Side-chain substitutions in a nanobody against thioredoxin

Target, thioredoxin from the Terrabacteria group (possibly one domain of the protein): MAIQYVDDESFKEQIKEGFVIVDFFSTTCVPCKAFSRILEELDAELPFINIVKVNTTDYPKLGKENRIFGVPTVQFYKDGEKKFEHVGVMEVEEIKEKITEFMY

Starting nanobody (VHH): EVKLVESGGGLVQPGGSLRLSCAASGFSISAYDMGWYRQTPGKQRDLVADIFPNGNTIYGDSVKGRFTISRDNTKNTVYLQMNSLKPEDTAVYYCAAFLNYSNNLPYWGQGTQVTVSS

A model of the two together, with the target as the first chain:
Amino acid sequence: MAIQYVDDESFKEQIKEGFVIVDFFSTTCVPCKAFSRILEELDAELPFINIVKVNTTDYPKLGKENRIFGVPTVQFYKDGEKKFEHVGVMEVEEIKEKITEFMY
Amino acid sequence: EVKLVESGGGLVQPGGSLRLSCAASGFSISAYDMGWYRQTPGKQRDLVADIFPNGNTIYGDSVKGRFTISRDNTKNTVYLQMNSLKPEDTAVYYCAAFLNYSNNLPYWGQGTQVTVSS
């Protein structure tokens, strides 16, 4: 399983090395549910991509420390460094284009 | 109309204390996440403290143990008690209200300057 849900401590460990896609969401966010399905499609197609999901309802400090004021928000990390951020839903093909740009 | 007005900033010596106030109008603070953020030139606004409708609080790592967020729902006012101030606490402090997360825009006050210098 390439999709993992994290807490404050595991978030830091998961983004520390390699390429990681982070999805910040909340429990009552309707567009977040649509984006979660898009991420499931991405994971099925590219299972080697690590996807981390952060529930900002359960972990509000993690959301606010990362300046997540709107959901869903997706970020790409490469070796602990944020390379890309988008607020709102992205379609699977848009995500793939950005992966090509920032993964390597 | 949603409005947030900060007050209580100023110049203080290291080790000193200040108390910031954020008077809110146009909504009830008891129903929403309220917070304090701070900003230095060239940087983004960083979390200082947040208080939730249920009374739970969170703090940025650098202020935990020194700052206390509180509220008075009858005055519709949020407070930040700042103790043991350090030069690195120098910033503009903003009150924030999170009425709707879906539009990616908190309501912000105009900010109040806090300067910690000997």

The site centred on target K64, in a helix, and target F69, in a nearby loop. Binder D33 and D50 formed salt bridges with the lysine, while binder Y37, F98, P106 and W108 gathered around the phenylalanine. Framework residues Q44, R45 and D46 of the binder met target R67. Numbering is sequential along each chain and follows no antibody scheme. Every structure and outcome here came from computer prediction, and none was measured at the bench.

1. Y to F at position 59, in CDR2, was predicted to be neutral. Either ring only grazed target K61, so the hydroxyl probably contributed little. The starting design remained the current lead.

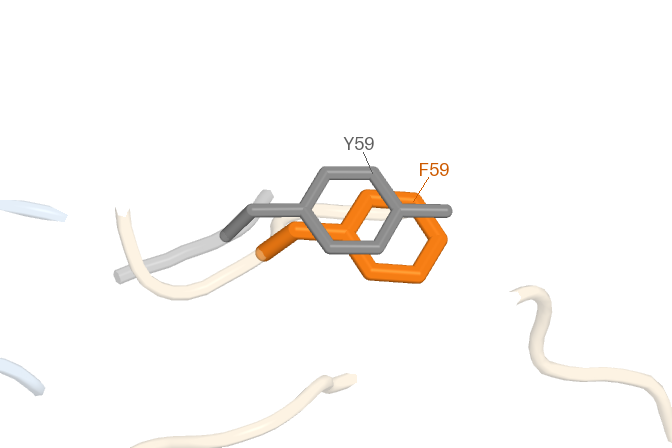
Y to F at position 59, with the old side chain gray and the new one orange; target residues, blue in these close-ups, are too distant to appear here. Here and below, any dashes link polar atoms that lie close in one sampled model; the text goes by what most predictions agree on, which may be fewer bonds.

2. A to T at position 31, in CDR1, left computed binding about level and was not kept. Neither residue had a lasting contact with the target. Binder Y101 gained packing against target F69, without evident benefit.

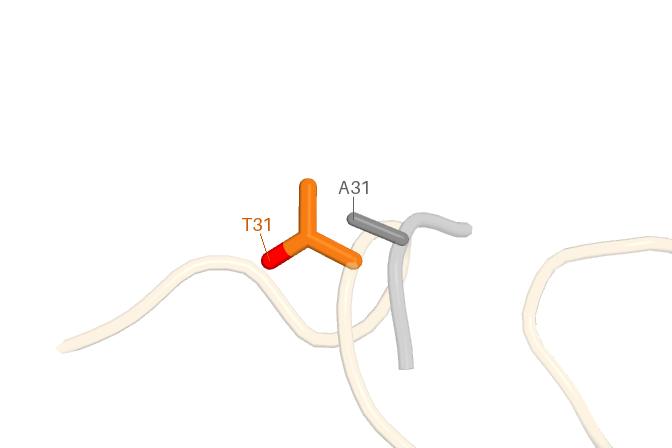
A to T at position 31, with no target residue near enough to draw.

3. F to Y at position 52, in CDR2, was disfavored by the calculation. The phenylalanine had rested against target P60 and K64, whereas the variant could not be placed reliably. The added hydroxyl may have been too bulky or too polar for this spot.

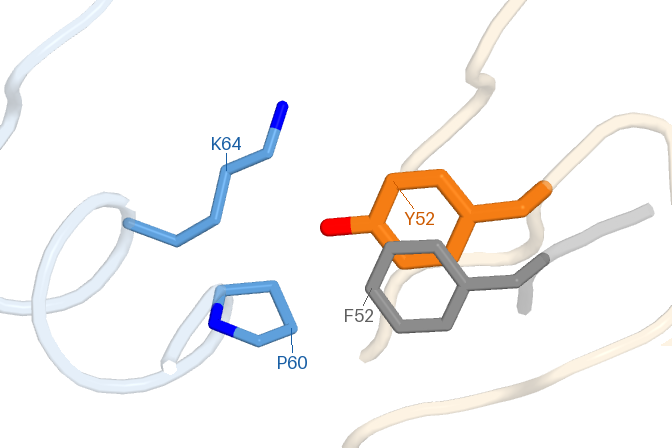
F to Y at position 52, beside target P60 and K64.

4. With Y to R at position 101, in CDR3, computed binding went up, and the variant became the current lead. The tyrosine's hydrogen bond to target K64 gave way to a backbone hydrogen bond with target S26. Binder S102 also gained a backbone bond to S26 and packed against target T28, and binder N104 bonded to the backbone of target I68. Binder R45 lost its backbone bond to target R67. Since the arginine formed no salt bridge, the benefit seemed to come from a repositioned CDR3.

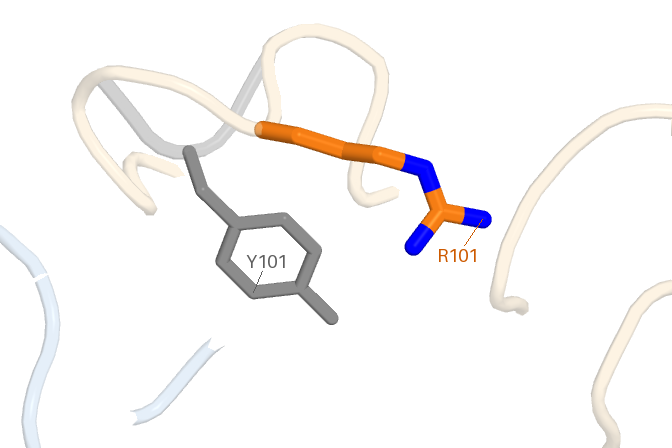
Y to R at position 101, with the old binder laid onto the new pose and no target residue near enough to draw.

5. S to K at position 102, in CDR3, weakened predicted binding. The backbone bond to target S26 survived, but the packing against target T28 did not. A long, flexible lysine perhaps fitted this loop less closely than serine.

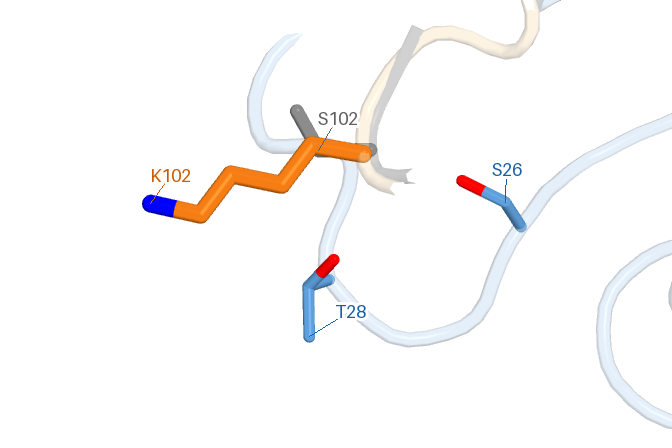
S to K at position 102, near target S26 and T28.

6. P to Y at position 106, in CDR3, was predicted to be deleterious. Tyrosine kept the contact with target F69 and added a hydrogen bond to target K64. However, binder L47 lost its packing with target K64, binder F98 its packing with target F69, and binder N104 its backbone bond with target G70. The compact, rigid proline probably helped hold its neighbors in place.

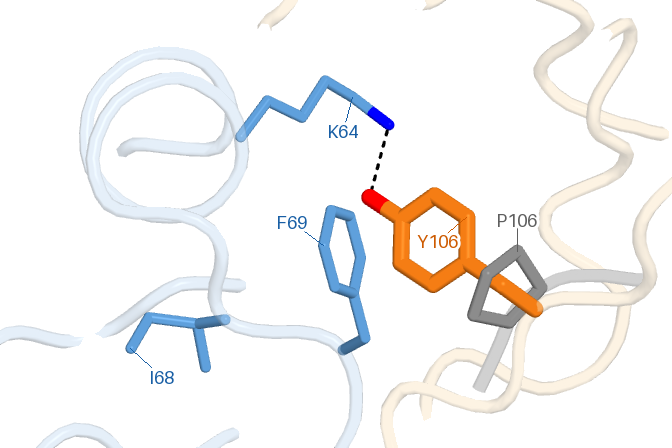
P to Y at position 106, with target K64, I68 and F69.

7. D to Q at position 50, in CDR2, sent computed binding sharply down. The aspartate had both packed against target K64 and formed a salt bridge with it, and glutamine left no dependable model of the complex. An amide can form hydrogen bonds but cannot balance a lysine's charge, which likely mattered here.

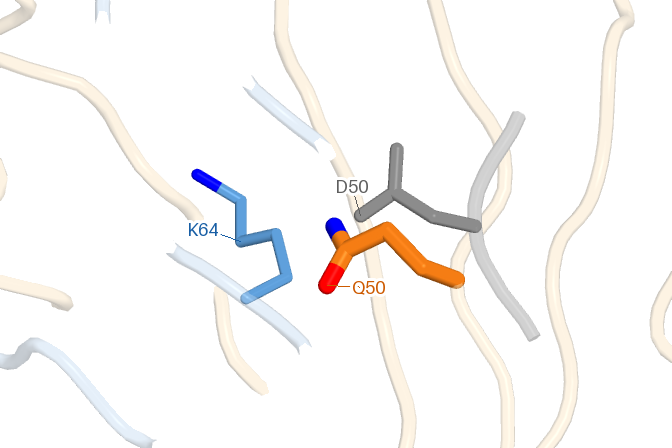
D to Q at position 50, beside target K64.

8. I to E at position 58, in CDR2, was strongly disfavored. Isoleucine had lain against target K61, and with glutamate the binder's placement became uncertain. Although an acid might seem a natural partner for lysine, this position apparently needed nonpolar contact, which a lysine's hydrocarbon stem can offer.

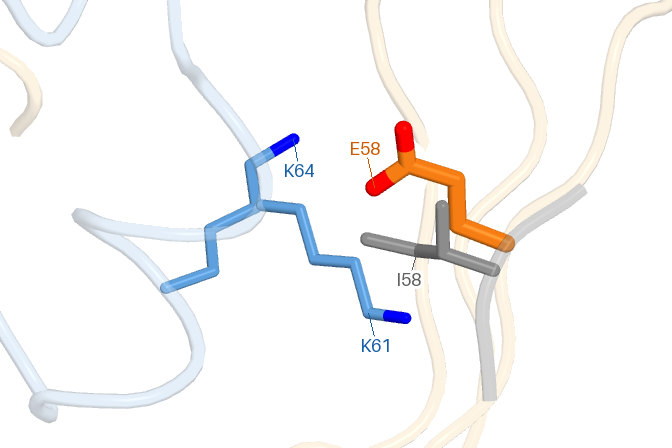
I to E at position 58, near target K61 and K64.

9. Predicted binding was weaker after N to Y at position 104, in CDR3. Both residues packed against target V71 and shared a backbone bond with target G70. Tyrosine added hydrogen bonds to target K64 and the P60 backbone, plus packing against K64 and I68, but gave up asparagine's bond to the I68 backbone. That bond may have been worth more than the additions, or the ring may have crowded the lysine.

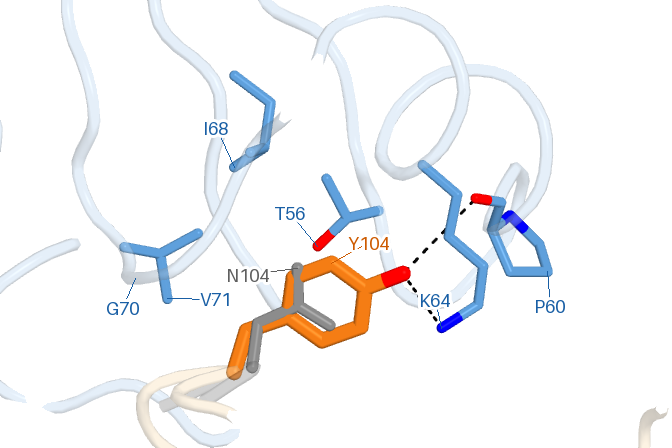
N to Y at position 104, among target T56, P60, K64, I68, G70 and V71.

10. D to Y at position 50 was predicted to be highly deleterious. The aspartate that paired with target K64 was again removed, and again no reliable binding mode emerged. Together with step 7, this suggested a need for a short, negatively charged side chain.

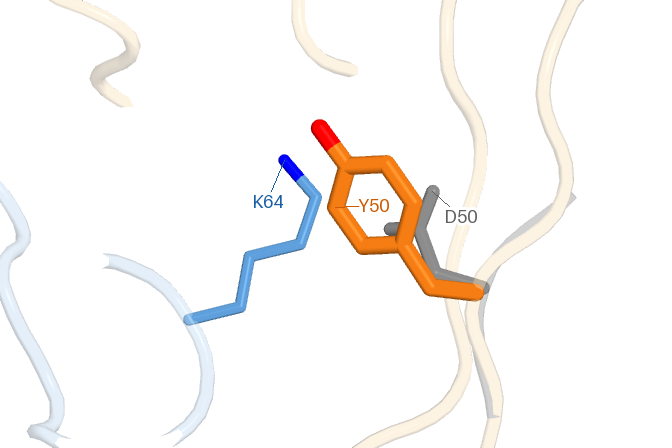
D to Y at position 50, with the variant laid onto the earlier design's pose beside target K64.

11. S to F at position 102 lowered computed binding. The ring still touched target T28, but the backbone bond to target S26 disappeared. Binder R101 gained a backbone bond to T28, binder N104 lost its packing with target V71, and the binder's own K64 came near the like-charged target K61. As with lysine, a larger residue appeared to disturb the fit that serine allowed.

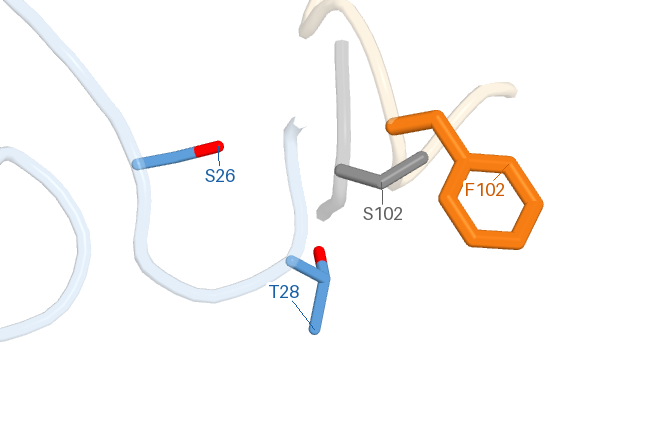
S to F at position 102, near target S26 and T28.

12. N to L at position 103, in CDR3, was predicted to be beneficial and joined R101 in the current lead. Leucine preserved the backbone-to-backbone bond with target V71 and added packing against target P31. Covering the nonpolar proline ring plausibly explained the gain, which came even though binder K64 approached target K61.

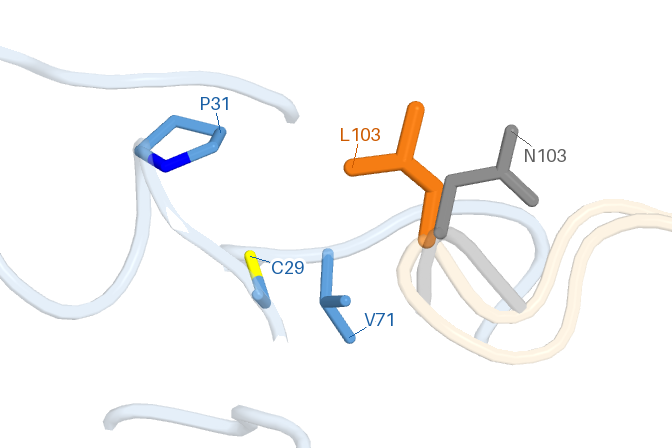
N to L at position 103, with target C29, P31 and V71.

13. The calculation disfavored L to Y at position 105, in CDR3. Leucine had sat against target G70, and tyrosine kept that contact while also reaching target F69. The contacts did not explain the decline.

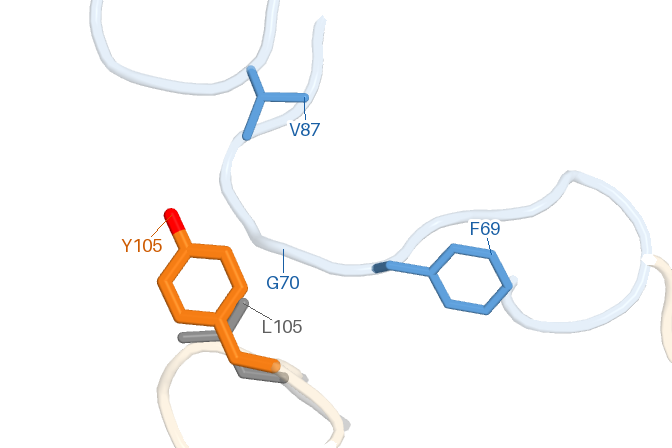
L to Y at position 105, with target F69, G70 and V87.

14. F to I at position 98, in CDR3, made predicted binding weaker. Phenylalanine had packed against target F69, whereas isoleucine merely brushed target K64. Binder D33 also lost its packing with that lysine, and a salt bridge gained between binder D61 and target K61 did not compensate. The shorter, branched side chain seemed unable to replace the contact between aromatic rings.

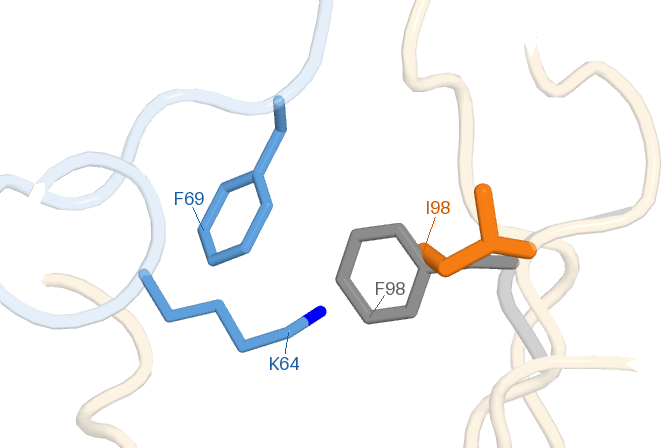
F to I at position 98, near target K64 and F69.

15. With L to F at position 105, computed binding went down. Like tyrosine, phenylalanine touched target F69 as well as G70, and binder K64 also moved away from target K61. Neither change accounted for the loss, but the two aromatic variants together pointed to the ring, rather than the hydroxyl, as the likely problem.

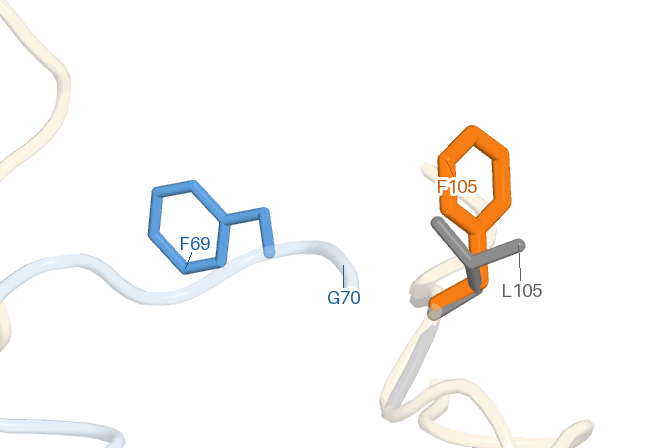
L to F at position 105, beside target F69 and G70.

16. D to Y at position 33, in CDR1, left predicted binding far weaker. The aspartate had lain against target K64 in a salt bridge, and the variant had no well-defined position on the target. Lost charge, added bulk or both could have been responsible.

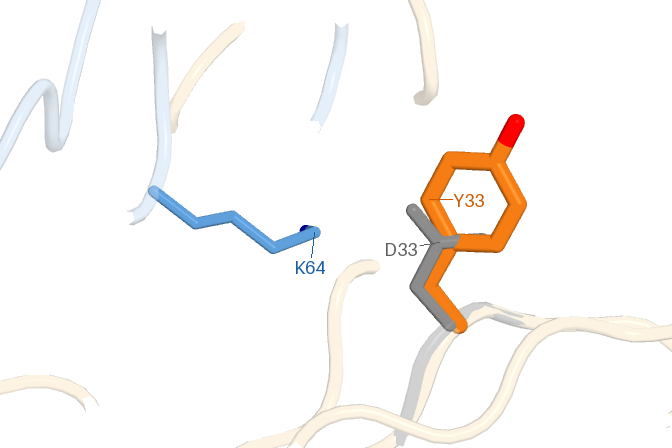
D to Y at position 33, with the variant laid onto the earlier design's pose beside target K64.

17. L to H at position 103 was predicted to be deleterious. Histidine retained the backbone bond with target V71 but lost the packing against target P31. It thus resembled the earlier asparagine, supporting the inference that leucine's advantage lay in its nonpolar contact.

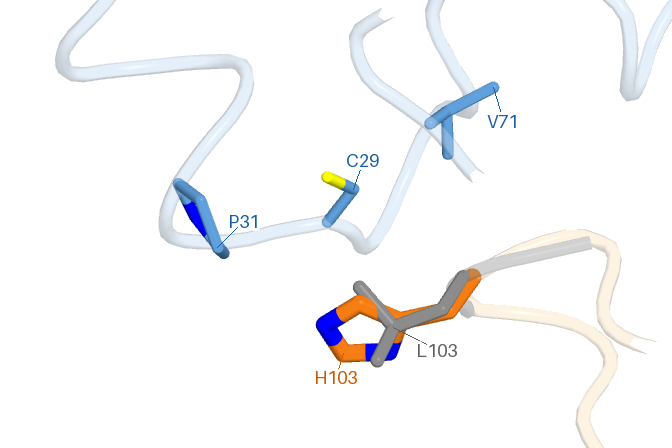
L to H at position 103, with target C29, P31 and V71.

18. F to L at position 52 was favored by the calculation and entered the current lead alongside R101 and L103. Leucine stayed against target P60 but no longer touched target K64. Binder I58 exchanged its contact with that lysine for one with P60, and binder F98 gained packing against the lysine. Read with step 3, this suggested that a smaller nonpolar residue let its neighbors settle better around the helix.

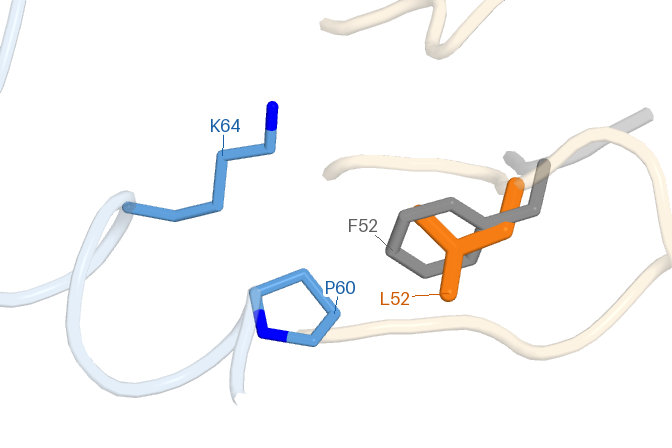
F to L at position 52, beside target P60 and K64.

19. After P to D at position 106, computed binding fell steeply. Aspartate hardly reached target F69, where proline had packed. Binder L47 and L52 lost their packing with target E65 and P60, respectively, and binder S102 lost its bond to target S26. New contacts from binder Q44, S102 and N104 to target R67, C29 and V71, respectively, did not offset this. A charged group probably suited the aromatic ring poorly and, as in step 6, removing proline may have unsettled the loop.

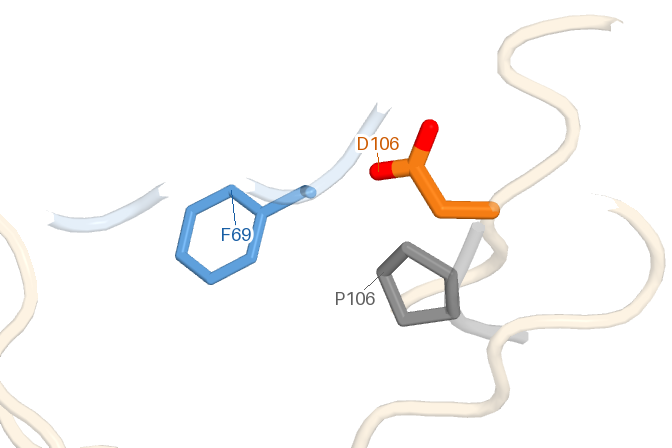
P to D at position 106, beside target F69.

The best design overall came from step 18 and carried F to L at position 52, Y to R at position 101 and N to L at position 103. Its interface was modelled with confidence, and its predicted binding was far stronger than that of the start.

Final nanobody: EVKLVESGGGLVQPGGSLRLSCAASGFSISAYDMGWYRQTPGKQRDLVADILPNGNTIYGDSVKGRFTISRDNTKNTVYLQMNSLKPEDTAVYYCAAFLNRSLNLPYWGQGTQVTVSS

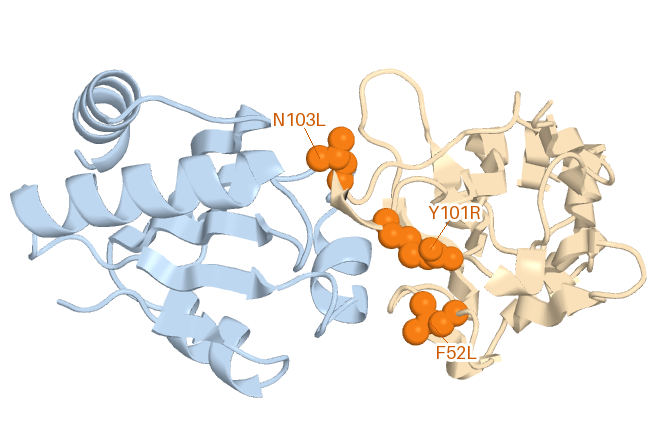
The whole final complex, with the target pale blue, the binder pale orange and the side chains that differ from the start as orange spheres.

Against this target, the predictions favored short acidic side chains at binder positions 33 and 50, paired with target K64. Beside them they favored aliphatic residues, L52 and I58, over target P60 and K61. Target F69 was best served by an aromatic ring at binder position 98 and proline at 106. Binder Y37 and W108 also met F69, and binder D46 paired with target R67, though these framework positions were never varied. In the rest of CDR3, the calculation preferred arginine to tyrosine at 101, a small serine at 102, leucine at 103 to cover target P31, asparagine at 104 to bond with the target backbone, and leucine at 105.

The predictions argued most strongly against replacing the aspartate at 33 or 50 and against putting an acid at 58 or 106. They also disfavored every aromatic residue introduced at a contacting position, even when the ring reached more of the target.